Side-chain edits in a minibinder against ribosomal protein uS3

This site on small ribosomal subunit protein uS3 mixes positively charged lysines and arginines with tyrosines and aliphatic side chains. A binder must cover the nonpolar surface without stranding the charges beside it. All structures and binding effects described here are computed, not measured in a laboratory.

Target sequence: MMAVERIFVREGIKEADLQEYLRKKFEHAGYSRAEIERTPIGTRIIIYAYKPGLIIGRSGRKIDELVDEIKQKFRIENPLIDVREVINPYLDANIVARRIARAIERGINYKKVALYYLSQIMKAGAIGALIVISGKIMGKERSRRVKFKDGFIATSGEYAERLVDRAQAQALIKFGIVGVEVRIMKEMPKEFIFEKKIEKGEKSEEEKGVSEENKGGAVGTTEEKAQ

Starting binder: SLEELKMLFPFFVKPEGKERFEKIELSEETKEKLEKVKEALRKYRETGEGEDELELAADEFKELAIEDFLRQGGEAKEAPNFMAFLVKKDLQ

Co-folded model of the target and the binder:
């Protein structure tokens, strides 16, 4: 292995370790995620959390301590830390996915948990949401994939990449690992808000909603085997 | 007091006083968090500080209480009503 290749592998491992460190450290502050960007003057770390005041501390003292810890533990020079607020945790896919996964680890029925969070996401003002739970969910040998969906959510293409908040989490149970995926769409594409086919206000609204799925806001379970 | 509770527990719905809600037992972990919420609420009322800590403790208590409810036969659609009942009973 050439020295350059070993350096790239080491930097990738350091970033993963830093991501996990931040997640565990700030779980009590409602941690969502961190964005790590390397710049010419240093490494910028943007932390998203429900209660950023608990990360910043009084007069920024906790942030200064965090900078020192990151320098020492991960050998990162000039870390620049920014903390940003998640205004509503029920509209943050990372927070919701982890809450569902933890509830499943604690033995709560996966269907009840998924329906509860789906309802809370929609009440918080989401345009649509999708929760997918997969794995050996009922103690069966055969893996299953179950979907819980409400409202409108783009499934593919530019709209899905731009407008859909996506996250995954894992629940470790006695039978193995249960996967939790959450997708939340908070705003409609501007193109859909103003556009009706042809002369605006036409009665044929099927074209607008039918091909996009779940326009009716149906709540249901779609069971699917996962391999 | 009521306004503070509404801020901590959004989507609060008036409780219907169901006998079933009274039968739901909070776990020891949930009871510990409830006491933490009470302490944080007293501190906030006395000093005006610590709102973030209070809101986070309330959120954690809510999640644990909902889990206790669902584990003991509660339905997801009833969970907000259970929380309203619990807040009125224990946090007045």
């Amino acid at each position: 292995m050439m020295a350059v290749e070993r350096i790239f592998v080491r930097e990738g491992i350091k970033e993963a370790d830093l991501q996990e460190y931040l997640r565990k450290k700030f779980e009590h502050a409602g941690y969502s995620r961190a964005e790590i960007e390397r710049t010419p003057i240093g490494t910028r770390i943007i932390i998203y959390a429900y209660k950023p005041g608990l990360i910043i501390g009084r007069s920024g003292r906790k942030i200064d301590e965090l900078v020192d810890e990151i320098k020492q533990k991960f050998r990162i020079e000039n870390p620049l830390i920014d903390v940003r607020e998640v205004i509503n945790p029920y509209l943050d896919a990372n927070i919701v996915a982890r809450r569902i996964a933890r509830a499943i680890e604690r033995g709560i029925n996966y269907k009840k948990v998924a329906l509860y969070y789906l309802s809370q996401i929609m009440k918080a003002g989401a345009i649509g949401a999708l929760i997918v739970i997969s794995g050996k969910i009922m103690g069966k040998e055969r893996s299953r994939r179950v979907k819980f969906k409400d409202g409108f959510i783009a499934t593919s293409g530019e709209y899905a990449e731009r407008l859909v908040d996506r996250a995954q989490a894992q629940a470790l149970i006695k039978f193995g690992i249960v996967g939790v995926e959450v997708r939340i769409m908070k705003e409609m594409p501007k193109e859909f808000i103003f556009e009706k086919k042809i002369e605006k206000g036409e009665k044929s609204e099927e074209e607008k909603g039918v091909s996009e799925e779940n326009k009716g806001g149906a709540v249901g379970t779609t069971e699917e085997k996962a391999q | 007091s009521l306004e503070e509770l509404k801020m901590l527990f959004p989507f609060f719905v008036k409780p219907e006083g169901k006998e079933r809600f009274e039968k739901i037992e909070l776990s020891e972990e949930t009871k510990e968090k409830l006491e933490k919420v009470k302490e944080a609420l007293r501190k906030y009322r006395e000093t005006g500080e610590g709102e973030d800590e209070l809101e986070l403790a309330a959120d954690e208590f809510k999640e644990l209480a909902i889990e206790d409810f669902l584990r003991q036969g509660g339905e997801a659609k009833e969970a907000p009503n259970f929380m309203a009942f619990l807040v009125k009973k224990d946090l007045q």

The binder has 92 residues and meets the target mainly through its fourth helix. Each variant is made from, and compared with, the best design so far.

The first variant, with glutamate in place of Asp52 and phenylalanine in place of Leu64, is expected to be a stronger binder. Both sit in helix 4. Asp52 rests against the target's Lys51, while the longer glutamate also hydrogen-bonds to the backbone of Gly53 and Leu54. Phe64 lies against the target's Arg106, which leucine only grazes. Either gain could contribute, and both edits are kept.

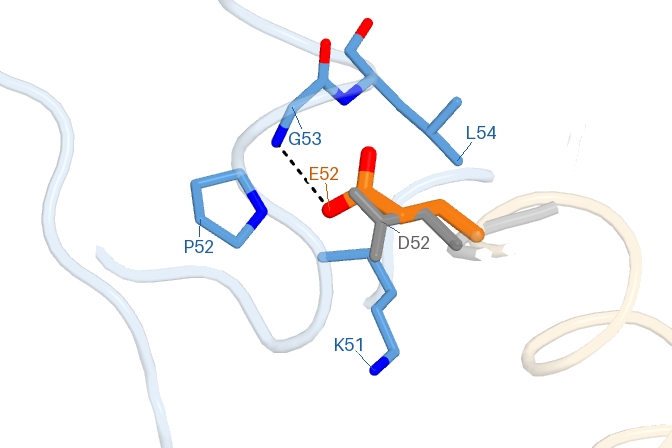
Glutamate in place of Asp52 near target Lys51, Gly53 and Leu54, with the old side chain gray, the new orange and the target blue. Only one of the repeated predictions is pictured each time, with dashes for its possible hydrogen bonds; the discussion ignores those that don't recur across predictions.

Phenylalanine in place of both Glu53 and Glu63, with isoleucine in place of Phe64, is predicted to be very harmful. The model cannot place this variant reliably. The edits remove side chains that meet the target's Leu54, Arg99 and Arg106, and losing Glu63's salt bridge to Arg106 is one plausible cause.

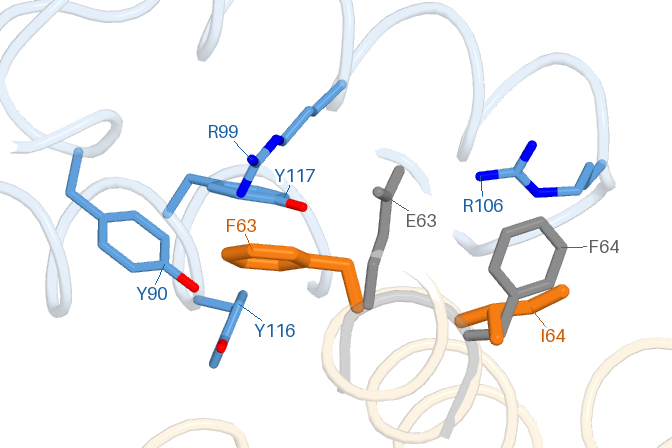
Phenylalanine in place of Glu63 and isoleucine in place of Phe64, overlaid on the earlier pose near target Arg99 and Arg106.

With leucine in place of both Glu29 and Ile66, the design is far less likely to bind, by the model. No dependable arrangement emerges. Glu29, in helix 3, only brushes the target's Arg106, and Ile66, in helix 4, lies against its Tyr116. Side-chain shape may matter there, but these contacts do not explain so large a loss.

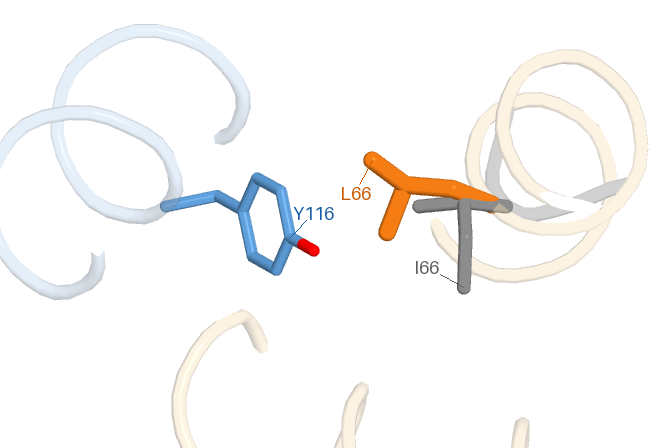
Leucine in place of Ile66, beside target Tyr116.

Glutamate in place of Asp59, lysine in place of Ile66 and serine in place of Ala76 give what is expected to be a much weaker binder. Its position on the target is uncertain. Lengthening Asp59 may disturb its salt bridge to the target's Arg99, while the other edits put polar groups where nonpolar ones meet the target's Tyr116.

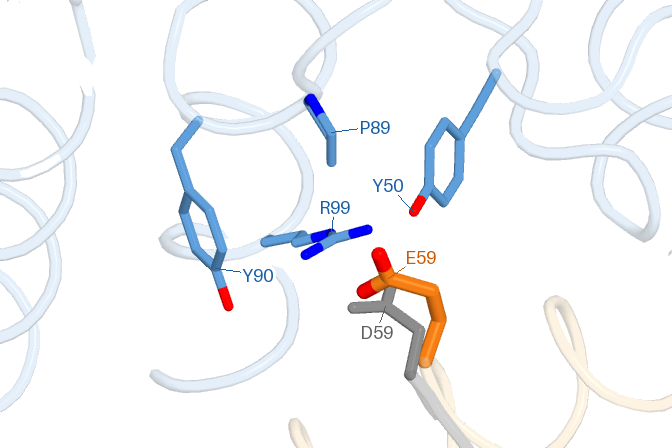
Glutamate in place of Asp59, overlaid on the earlier pose near target Tyr90 and Arg99.

The next variant has asparagine in place of Phe11 and phenylalanine in place of Leu70, and is more likely to bind, by the model. Phe70, in helix 4, keeps leucine's contacts with the target's Ile108 and Lys112 and extends to Val113 and Tyr116, suggesting that the ring fills this nonpolar patch better. Asn11, in a loop, skims the target's Gln120 and Lys123, where Phe11 has no lasting contact. Both edits carry forward.

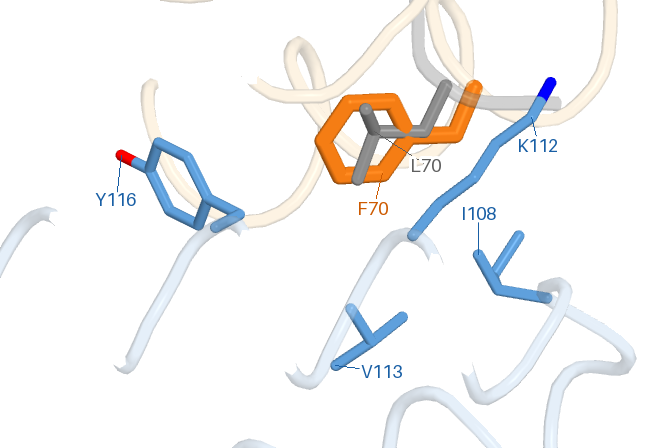
Phenylalanine in place of Leu70, among target Ile108, Lys112, Val113 and Tyr116.

Lysine in place of Asp59 and glutamine in place of Gly74 are together predicted to be very harmful. The complex is left poorly defined. Lysine would confront the target's Arg99 with a like charge, and glutamine may strain the loop where Gly74 makes a backbone hydrogen bond with the target's Lys112.

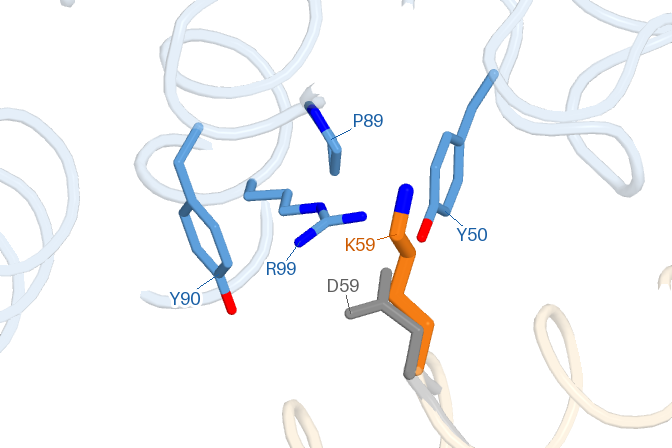
Lysine in place of Asp59, overlaid on the earlier pose near target Tyr90 and Arg99.

A variant with lysine in place of Leu56 and leucine in place of both Lys62 and Phe70 is expected to be a far weaker binder. It has no trustworthy placement. Leu56 nestles among the target's Ala29, Tyr50, Lys51 and Leu54, a poor setting for another positive charge, and leucine cannot reproduce Lys62's hydrogen bond to the target's Tyr90. Earlier designs tolerate Leu70, so that reversion is probably not the whole cause.

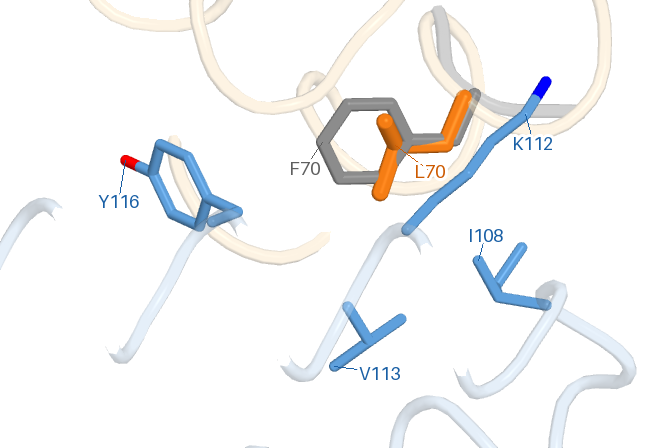
Leucine in place of Phe70, overlaid on the earlier pose near target Ile108, Lys112, Val113 and Tyr116.

Glutamine in place of Glu63, serine in place of Gly74 and aspartate in place of Glu75 make the design much less likely to bind, by the model. Neutral Gln63 still lies along the target's Arg99 but loses the salt bridges to Arg102 and Arg106. In the loop, Ser74 loses the backbone hydrogen bond to the target's Lys112, and Asp75 gives up a faint contact with it. Both charge and loop shape may be responsible.

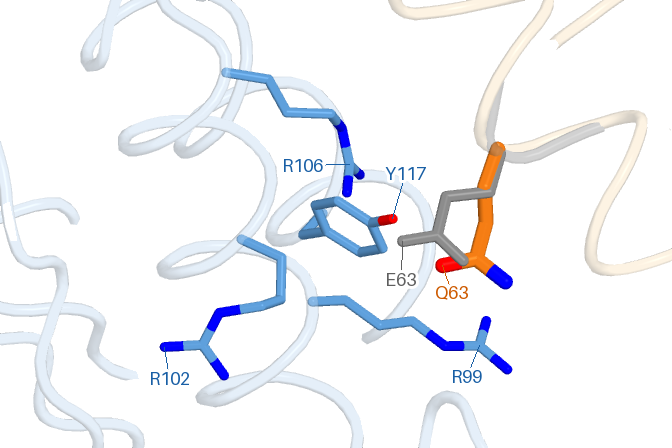
Glutamine in place of Glu63, near target Arg99, Arg102 and Arg106.

Alanine in place of Asn11, together with arginine in place of Lys62, is predicted to be harmful. Ala11 loses asparagine's light touch on the target. Arg62 retains the charge but not the hydrogen bond to the target's Tyr90, hinting that geometry matters more than positive charge here.

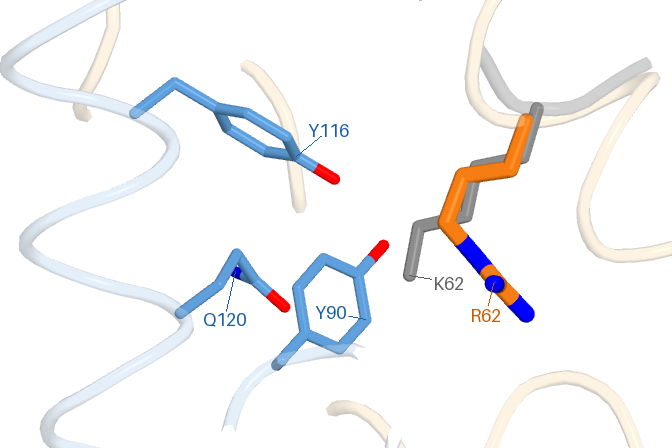
Arginine in place of Lys62, near target Tyr90, Tyr116 and Gln120.

With threonine in place of Phe64 and tyrosine in place of Glu67, the design is expected to be a much weaker binder. Tyr67 stays against the target's Ala103 and Ile108 and hydrogen-bonds to Tyr117, but forfeits the salt bridge to Arg106, which Thr64 scarcely reaches. The binder's Glu29 pairs with that arginine instead, apparently without making up the loss.

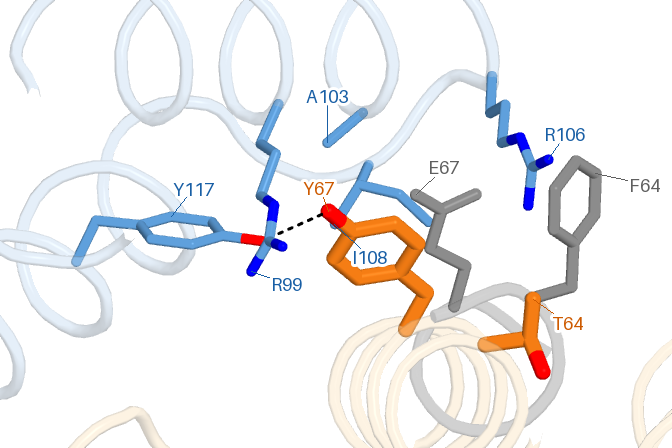
Tyrosine in place of Glu67 and threonine in place of Phe64, near target Ala103, Arg106, Ile108 and Tyr117.

Asparagine in place of Phe64 and glutamine in place of Arg71 leave the design less likely to bind, by the model. Asn64 trades ring contact with the target's Arg106 for a hydrogen bond to Arg102. Gln71 keeps contact with the target's Ile108 and bonds to the Arg106 backbone. These gains may be outweighed as the binder's Glu63 loses its bridge to Arg106 and its Leu56 loses contacts.

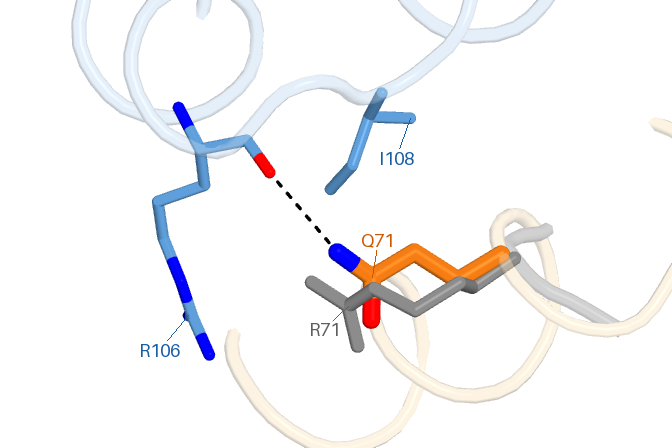
Glutamine in place of Arg71, beside target Arg106 and Ile108.

Phenylalanine in place of Met7, glutamine in place of Lys62 and serine in place of Ala76 are together predicted to be helpful. Gln62 hydrogen-bonds to the target's Tyr116 as well as Tyr90. Ser76, in helix 5, keeps alanine's contacts with the target's Leu115 and Tyr116 and adds a hydrogen bond to the Lys112 backbone, so serine alone is unlikely to explain the earlier loss it accompanied. Position 7, in helix 1, has no stable target contact either way, though the binder's Pro10 and Asn11 now engage Tyr90 and Gln120. All three edits are retained, with their separate shares unknown.

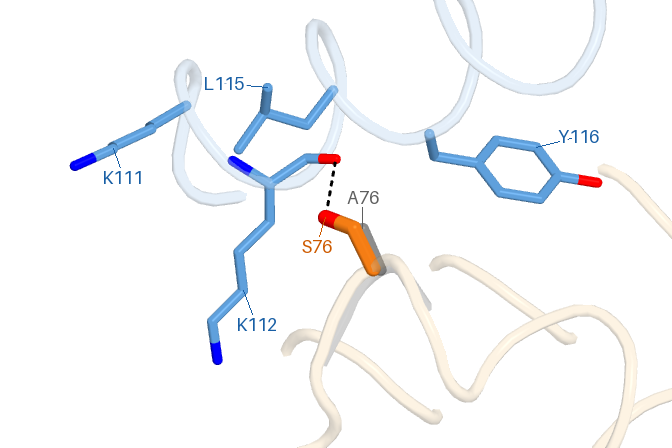
Serine in place of Ala76, near target Lys112, Leu115 and Tyr116.

Glutamate in place of both Leu56 and Gln62, with leucine in place of Lys88, yields what is expected to be a far weaker binder. Glu62 preserves the hydrogen bonds to the target's tyrosines, and position 88 stays off the interface. Glu56, however, abandons leucine's patch, and the binder's Glu52 and Glu55 lose contacts with the target's Lys51. Position 56 is therefore the likeliest cause.

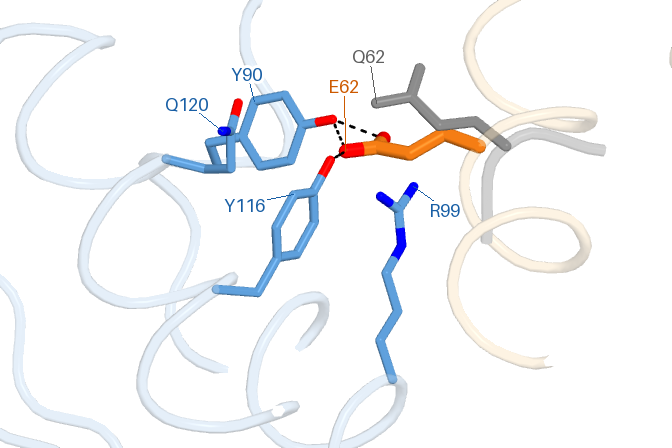
Glutamate in place of Gln62, near target Tyr90 and Tyr116.

Aspartate in place of Glu53 and arginine in place of Glu63 are predicted to be very harmful. The shorter Asp53 hardly reaches the target's Leu54. Arg63 loses the bridge to the target's Arg106 and brings positive charge close to Arg99. The binder shifts, plausibly through repulsion.

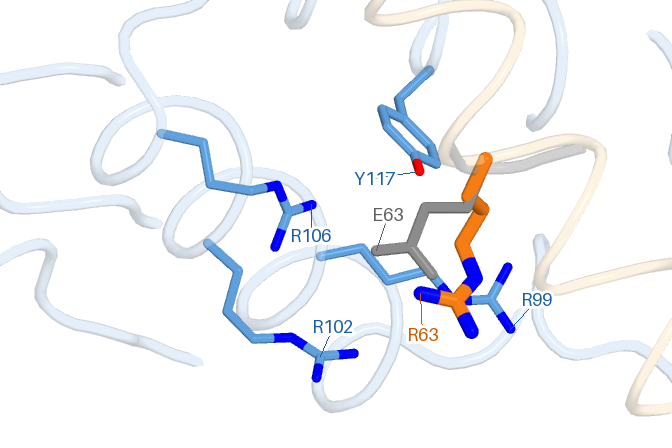
Arginine in place of Glu63, near target Arg99, Arg102 and Arg106.

Leucine in place of Ala40, lysine in place of Glu51 and isoleucine in place of Asp90 are predicted to be harmless, with no clear gain. These positions, in helices 3, 4 and 5, make no sustained target contact before or after. The binder's Pro10 and Asn11 lose contacts at little apparent cost. The edits are not kept.

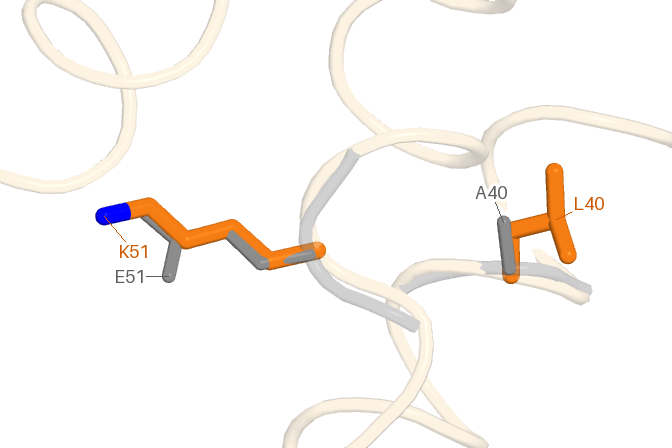
Leucine in place of Ala40 and lysine in place of Glu51, with no target residue close enough to draw.

The best design overall carries Phe7, Asn11, Glu52, Gln62, Phe64, Phe70 and Ser76. By the model, it is far more likely to bind than the starting design, and its interface is confidently placed.

Final binder: SLEELKFLFPNFVKPEGKERFEKIELSEETKEKLEKVKEALRKYRETGEGEEELELAADEFQEFAIEDFFRQGGESKEAPNFMAFLVKKDLQ

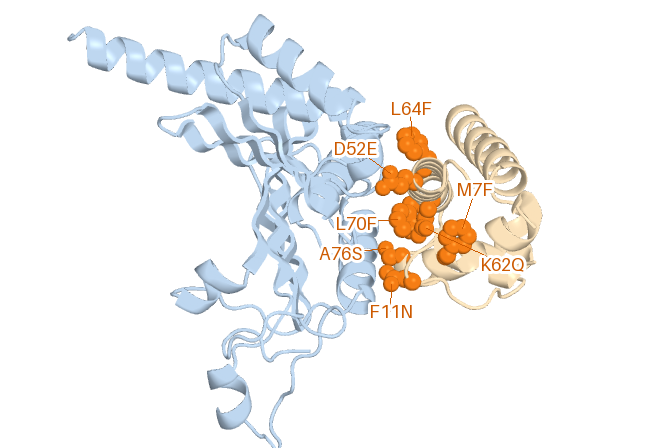
The final complex, with the target pale blue, the binder pale orange and side chains that differ from the start as orange spheres.

Although no edit is tested alone, the predictions favor a fourth helix that alternates acids with nonpolar side chains. Asp59, Glu63 and Glu67 pair with the target's Arg99 and Arg106, while Glu52 and Glu55 engage the region around its Lys51. Leu56 covers the patch at the target's Tyr50 and Leu54, Phe64 lies against Arg106, and Ile66 and Phe70 meet Tyr116. Polar Gln62 and Ser76 supply hydrogen bonds, and Gly74 suits the loop beside the target's Lys112. The predictions argue against neutralizing or reversing the acids that face arginines, putting charge at position 56, placing small polar residues at 64, or adding a side chain at 74.